# Side-chain swaps in a minibinder against a cupin domain

A loop tryptophan, its backbone hydrogen-bonded to a histidine of the binder, was the landmark of this site on the target, a cupin domain-containing protein from Alphaproteobacteria. The 79-residue minibinder met the surrounding surface mainly through an N-terminal loop and two helices. All the structures and outcomes described here were predicted by computation, and none was measured.

Target sequence: MQTVNLQEKFDQFDAYWTPHIVAEANGQHVRIAKLKNSFVWHKHDKEDELFIVVKGTLTVNFRDHVETVREGELLVIPRGVEHLPQSEEEVLLINITRAETTHTGDTVADVTIPLEKMKRL

Starting binder: GSERLTSQEEIVANTIEIVDGIAREIGFTPDETARMFEGLLRHQLGETSDPEMRARVRRRINPKIAAAKRRAAARRAAQ

Each candidate was built on the incumbent, the best design up to that point, and compared with it. Every swap was in the binder.

## Tryptophan in place of Thr15, leucine in place of Ile22

Both positions lay in the first helix, where Thr15 rested on the target's Phe39 and Val40, and Ile22 on its Ile113. Together the swaps made predicted binding worse, and the candidate could not be placed reliably. Tryptophan may have been too bulky, but its effect could not be separated from the leucine's.

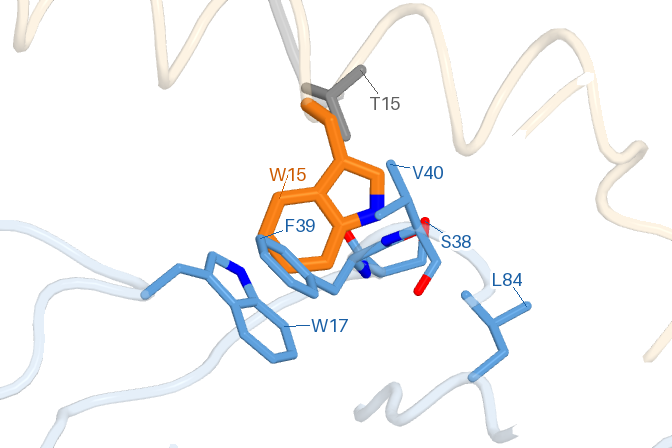
Tryptophan in place of Thr15, laid onto the earlier pose near target Trp17, Phe39 and Val40, with the old side chain gray, the new one orange and the target's residues blue. Dashes in these pictures mark polar contacts in a single prediction; the description keeps to bonds found in a majority of the models.

## Valine in place of Ile18

Ile18, in the first helix, lay against the target's Trp17 and Phe39. Introducing valine raised predicted binding, and this candidate became the incumbent. The smaller side chain touched the same aromatic residues, so the contacts did not explain the gain.

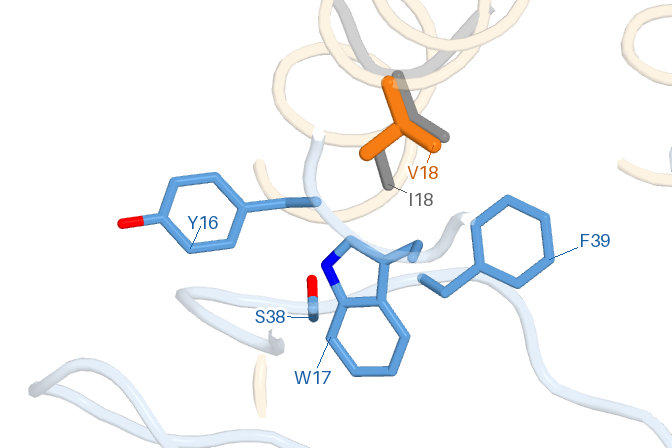
Valine in place of Ile18, beside target Trp17 and Phe39.

## Leucine in place of His43

From the second helix, His43 touched target Val40 and hydrogen-bonded to the backbone of the landmark tryptophan, Trp41. Leucine seemed to hurt modelled binding badly, and no trustworthy pose emerged. Its side chain cannot form hydrogen bonds, which suggested that hydrophobic contact alone was not enough here.

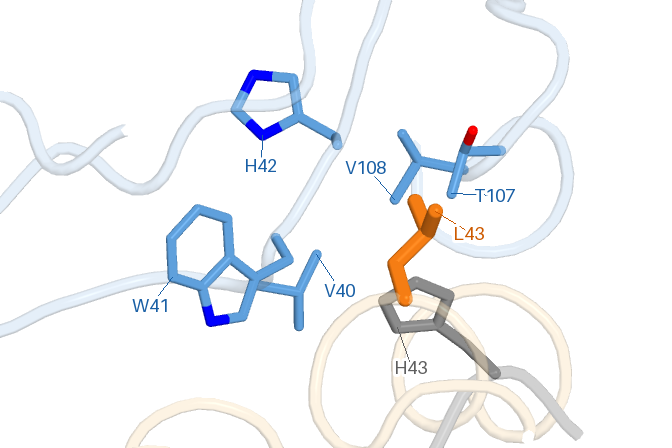
Leucine in place of His43, laid onto the earlier pose near target Val40 and Trp41.

## Leucine in place of Glu3

Glu3, in the N-terminal loop, had touched target Val66 in the starting design but had no stable partner in the incumbent. With leucine there, binding was expected to fall sharply. The binder's position became uncertain, and the contacts offered no reason for so large a loss.

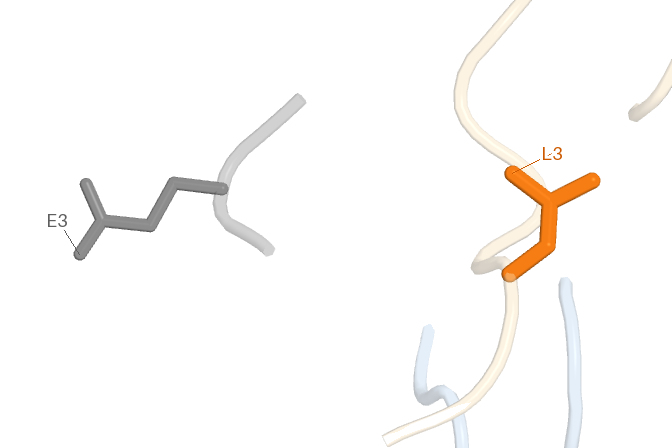
Leucine in place of Glu3, laid onto the earlier pose, with no target residue near enough to draw.

## Proline in place of Thr6

Further along that loop, Thr6 hydrogen-bonded to target Gln86. With proline, computed engagement was greatly improved, and the swap was carried forward. Pro6 gave up the hydrogen bond and settled against target Leu84. The nonpolar contact, or proline's stiffening of the loop, probably outweighed what was lost.

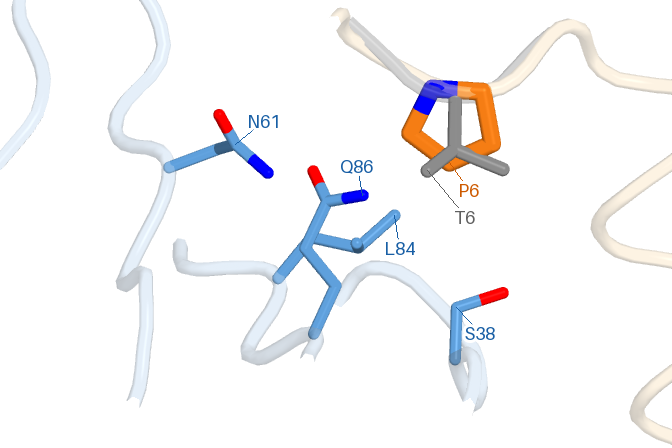
Proline in place of Thr6, with target Leu84 and Gln86.

## Glutamine in place of Ile22

Ile22 by now leaned on the target's Thr18 and Ile113. Glutamine made the design a better binder in the prediction and joined the incumbent. It kept those contacts and added a hydrogen bond to the backbone of target Trp17. Its methylenes apparently preserved the packing while its amide reached a polar group that isoleucine could not use.

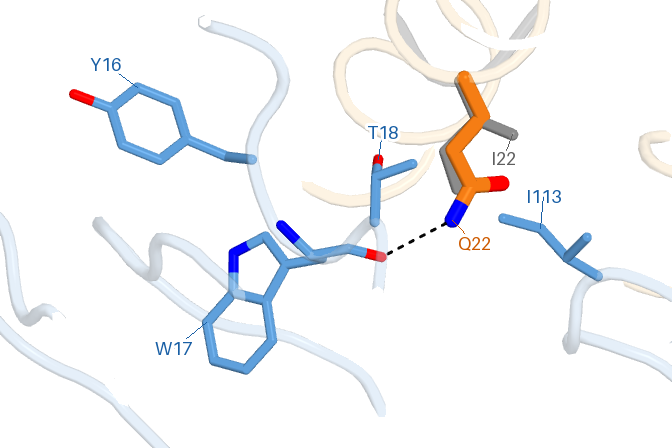
Glutamine in place of Ile22, among target Trp17, Thr18 and Ile113.

## Tyrosine in place of Glu25

Glu25, late in the first helix, nestled against the target's Ala15, Thr18 and His20. It hydrogen-bonded to that histidine and held target Lys119 through a salt bridge and a backbone hydrogen bond. Introducing tyrosine lowered predicted binding steeply and left no dependable pose. A large neutral ring was presumably a poor substitute for the carboxylate in this polar network.

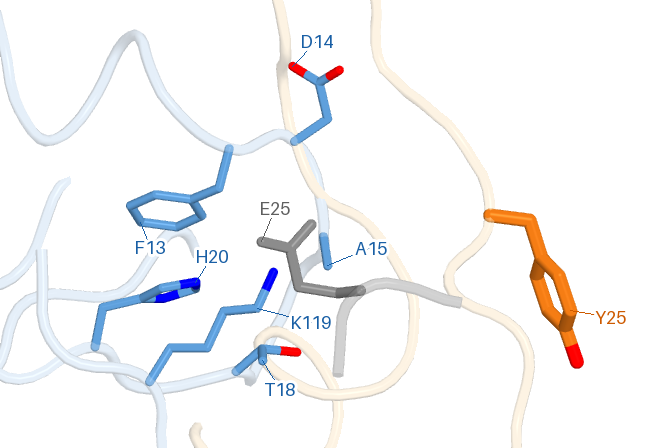
Tyrosine in place of Glu25, laid onto the earlier pose near target Thr18, His20 and Lys119.

## Proline in place of Gly39

Gly39, in the second helix, only grazed the target's Asp110 and Val111. Proline appeared to do severe harm to modelled binding. It found no lasting contact of its own, and although binder Phe28 gained target Ile113, binder Arg42 lost its salt bridge to target Asp110 and binder His43 let go of target Val40 and Trp41. Proline lacks the backbone NH that a helix needs, so it likely distorted this one and displaced its neighbours.

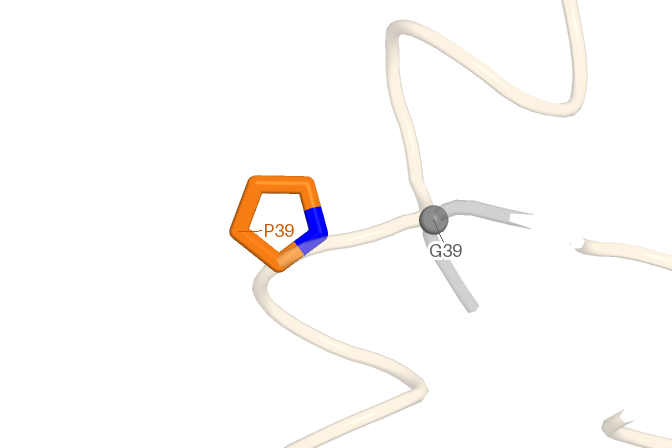
Proline in place of Gly39, with the old binder laid onto the new pose and no target residue near enough to draw.

## Leucine in place of Ile26

Ile26, in the first helix, sat against the target's Thr18, Ile113 and Lys117. For leucine, binding was expected to hold, and the incumbent stayed. Leu26 traded target Lys117 for Lys119, while binder Phe28 and Met36 picked up target Ile113. The patch seemed to accommodate either shape.

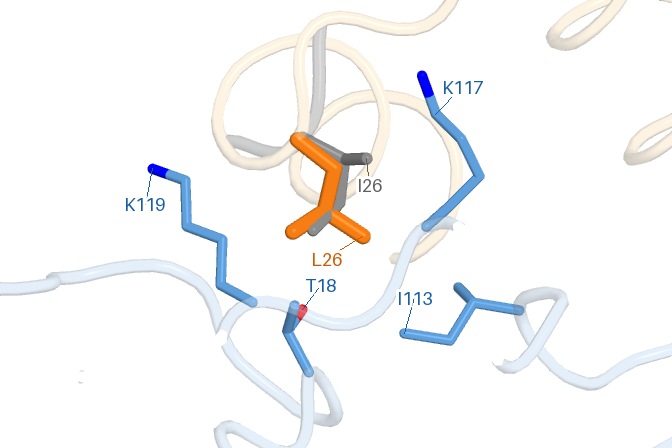
Leucine in place of Ile26, with target Thr18, Ile113, Lys117 and Lys119.

## Asparagine in place of Ser2, tyrosine in place of Glu25

Ser2, in the N-terminal loop, touched target Glu88, and Glu25 still held the target's His20 and Lys119. Computed engagement was much reduced relative to the incumbent, with no reliable placement. Tyrosine alone had already been very costly, so it probably sufficed to explain the loss.

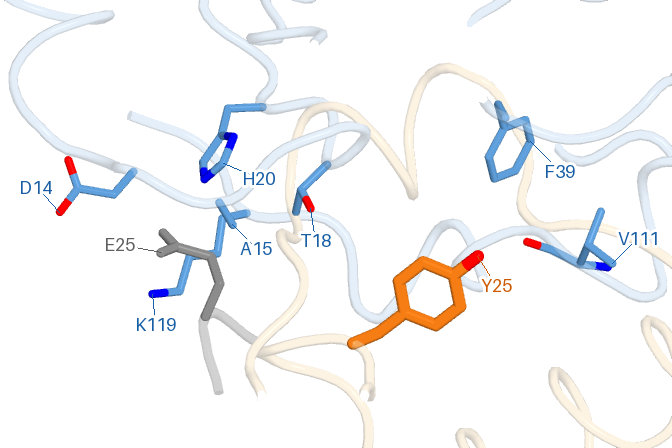
Tyrosine in place of Glu25 in the paired swap, laid onto the earlier pose near target His20 and Lys119.

## Isoleucine in place of Val18

In this incumbent, Val18 touched only target Trp17. Restoring isoleucine made no real difference to predicted binding, and valine stayed. Isoleucine reached target Phe39 as well, to no evident benefit. Valine's earlier advantage may therefore have depended on the rest of the sequence.

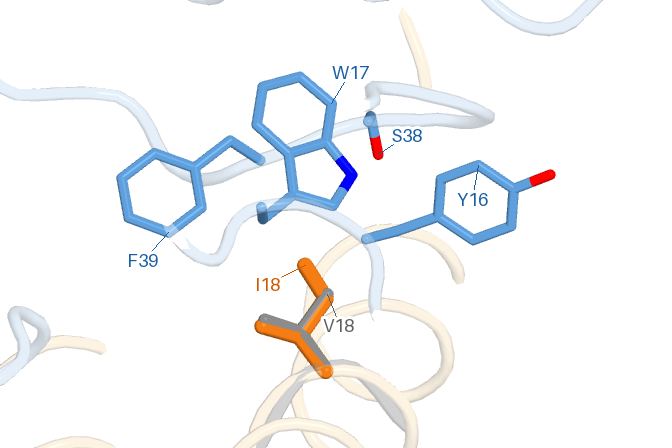
Isoleucine in place of Val18, beside target Trp17 and Phe39.

## Proline in place of Leu5

Leu5, in the N-terminal loop, lay on the target's Trp41 and Asn61. Introducing proline left modelled binding intact, and the swap was not kept. Pro5 retained only Asn61, so either the tryptophan contact mattered little or a stiffer loop made up for it.

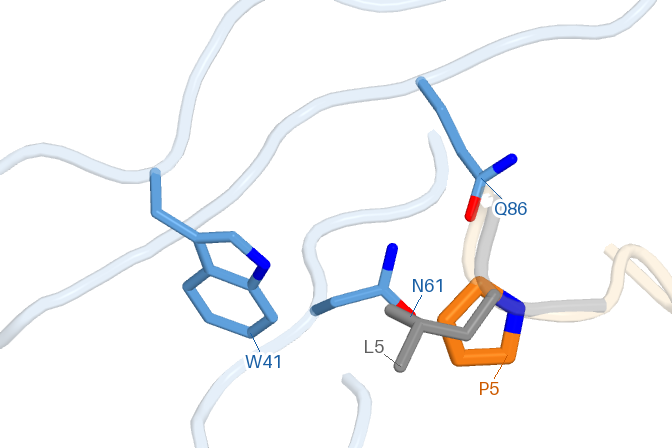
Proline in place of Leu5, with target Trp41 and Asn61.

## Leucine in place of Gly1

Gly1, at the tip of the binder, just brushed target Glu88. Leucine seemed not to matter for predicted binding, so glycine remained. The new side chain found no consistent partner, as might be expected at a mobile chain end.

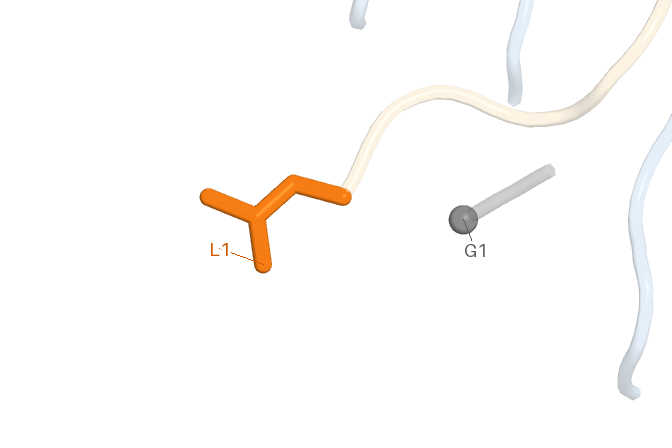
Leucine in place of Gly1, with the old binder laid onto the new pose and no target residue near enough to draw.

## Aspartate in place of Glu47

Glu47, in the second helix, formed a salt bridge with target Arg63 while lying near the like charge of target Glu82. With aspartate, binding was expected to stay level, and the incumbent stood. The shorter acid kept both the salt bridge and the unfavorable neighbour, which probably left the balance unchanged.

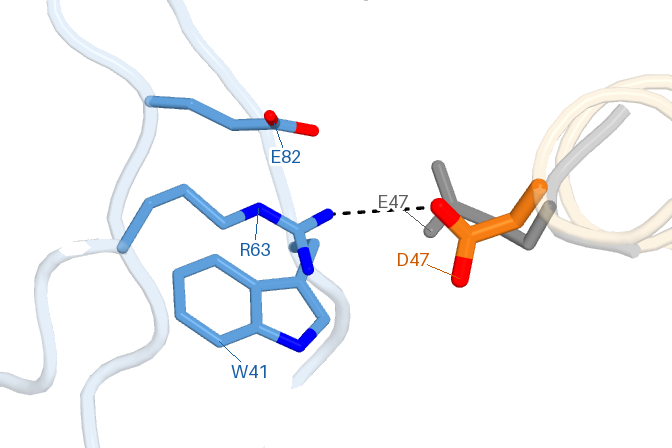
Aspartate in place of Glu47, with target Trp41, Arg63 and Glu82.

## Valine in place of Ile26, arginine in place of Glu47

Ile26 rested on the target's Thr18, Ile113 and Lys117, and Glu47 paired with its Arg63. Computed engagement was comparable to the incumbent's, and neither swap was retained. Val26 only skimmed the target, whereas Arg47 lay against target Trp41 and formed a salt bridge with target Glu82. A gain at one position may have offset a loss at the other, or both may have been neutral.

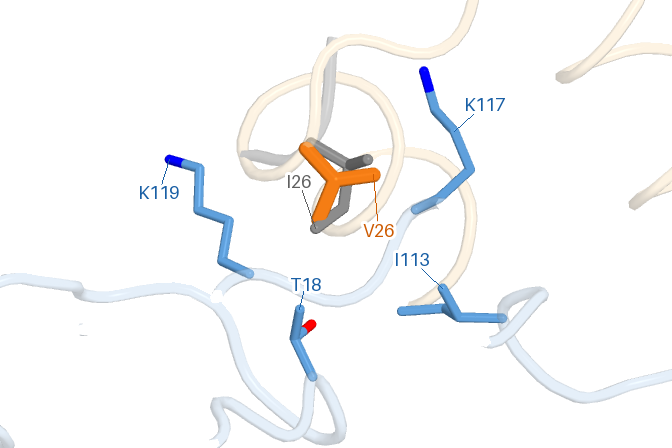
Valine in place of Ile26, with target Thr18, Ile113, Lys117 and Lys119.

## Tyrosine in place of Gly21

Gly21, in the first helix, made glancing contact with target Ala15. Tyrosine made predicted binding worse. It did pack against that alanine, so the added contact did not account for the result, though fitting a ring so near the target's loop may have carried a cost.

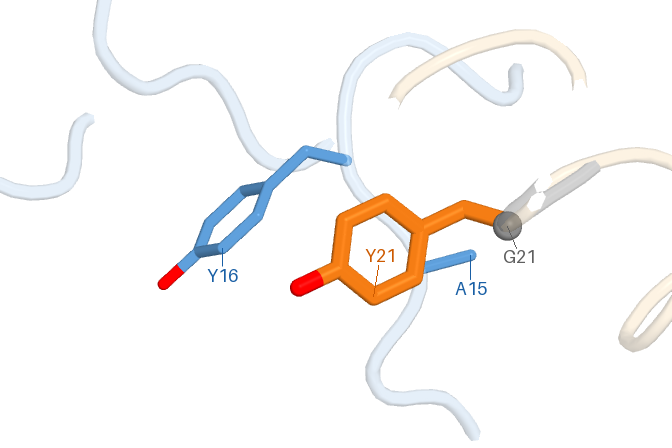
Tyrosine in place of Gly21, beside target Ala15 and Tyr16.

## Asparagine in place of Ser2

Ser2, which touched target Glu88, was now swapped alone. Introducing asparagine left modelled binding about where it was, and serine stayed. Asn2 had no persistent partner, suggesting that the serine's contact was dispensable and that tyrosine had caused the loss in the earlier pair.

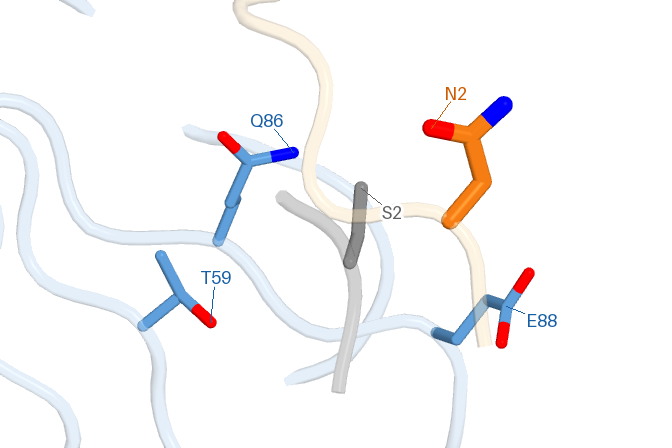
Asparagine in place of Ser2, with target Thr59, Gln86 and Glu88.

## Leucine in place of Glu3, alanine in place of Thr15

Glu3 still lacked a stable partner, and Thr15 still lay on the target's Phe39 and Val40. The pair seemed to help predicted binding, and this candidate became the incumbent. Leu3 stretched along the target's Gln86, Ser87 and Glu88. Binder Ala15 kept only target Phe39, and binder Phe28 gained target Ile113.

Neither swap could be credited alone. Leu3 had been very damaging before Pro6 and Gln22 were present. Perhaps Pro6 now positioned the loop so that leucine could reach the target, or perhaps the alanine supplied the gain.

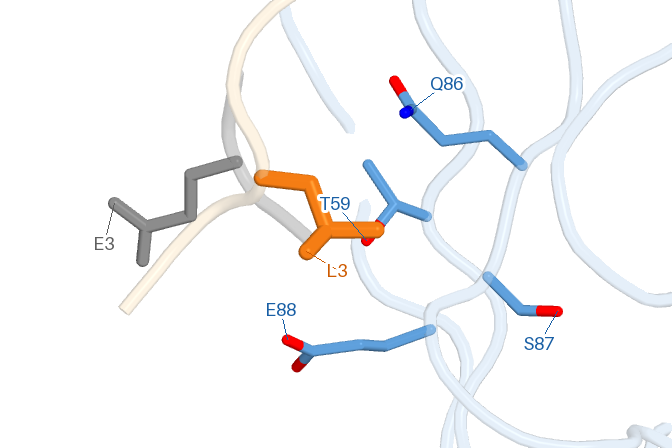
Leucine in place of Glu3, with target Gln86, Ser87 and Glu88.

## The final design and what the target wanted

That candidate was the best overall, with a confidently modelled interface and far better predicted binding than the start. It carried Leu3, Pro6, Ala15, Val18 and Gln22.

Final binder: GSLRLPSQEEIVANAIEVVDGQAREIGFTPDETARMFEGLLRHQLGETSDPEMRARVRRRINPKIAAAKRRAAARRAAQ

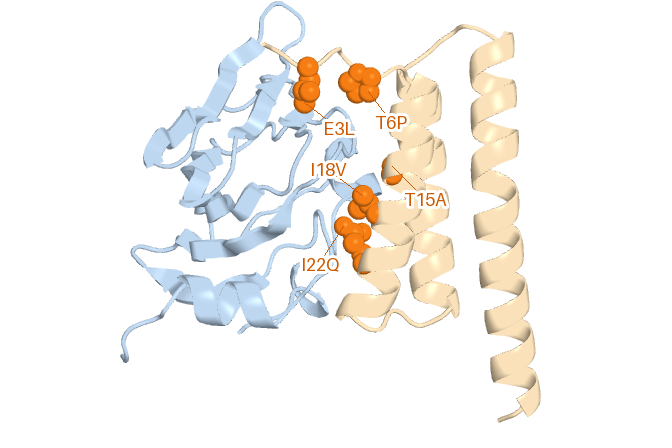
The whole final complex, with the target pale blue, the binder pale orange and the side chains that differ from the start as orange spheres.

The predictions favored well-placed polar side chains on the binder's helices: glutamate at 25 for the target's His20 and Lys119, histidine at 43 for its Trp41 backbone, and glutamine at 22 for its Trp17 backbone. Beside these they favored modest nonpolar groups, with valine or isoleucine at 18 against the target's Trp17 and Phe39. In the binder's loop they preferred proline at 6, on target Leu84. Leucine at 3 was favored only in the later sequence, together with alanine at 15.

Binder positions 1, 2, 5, 26 and 47 tolerated the alternatives tried, apart from the pair that included Tyr25, and position 47 found a salt-bridge partner with either charge. The predictions disfavored tyrosine at 25 or leucine at 43 in place of the polar anchors, proline at 39 within the second helix, and a bulky aromatic at 21 and possibly at 15.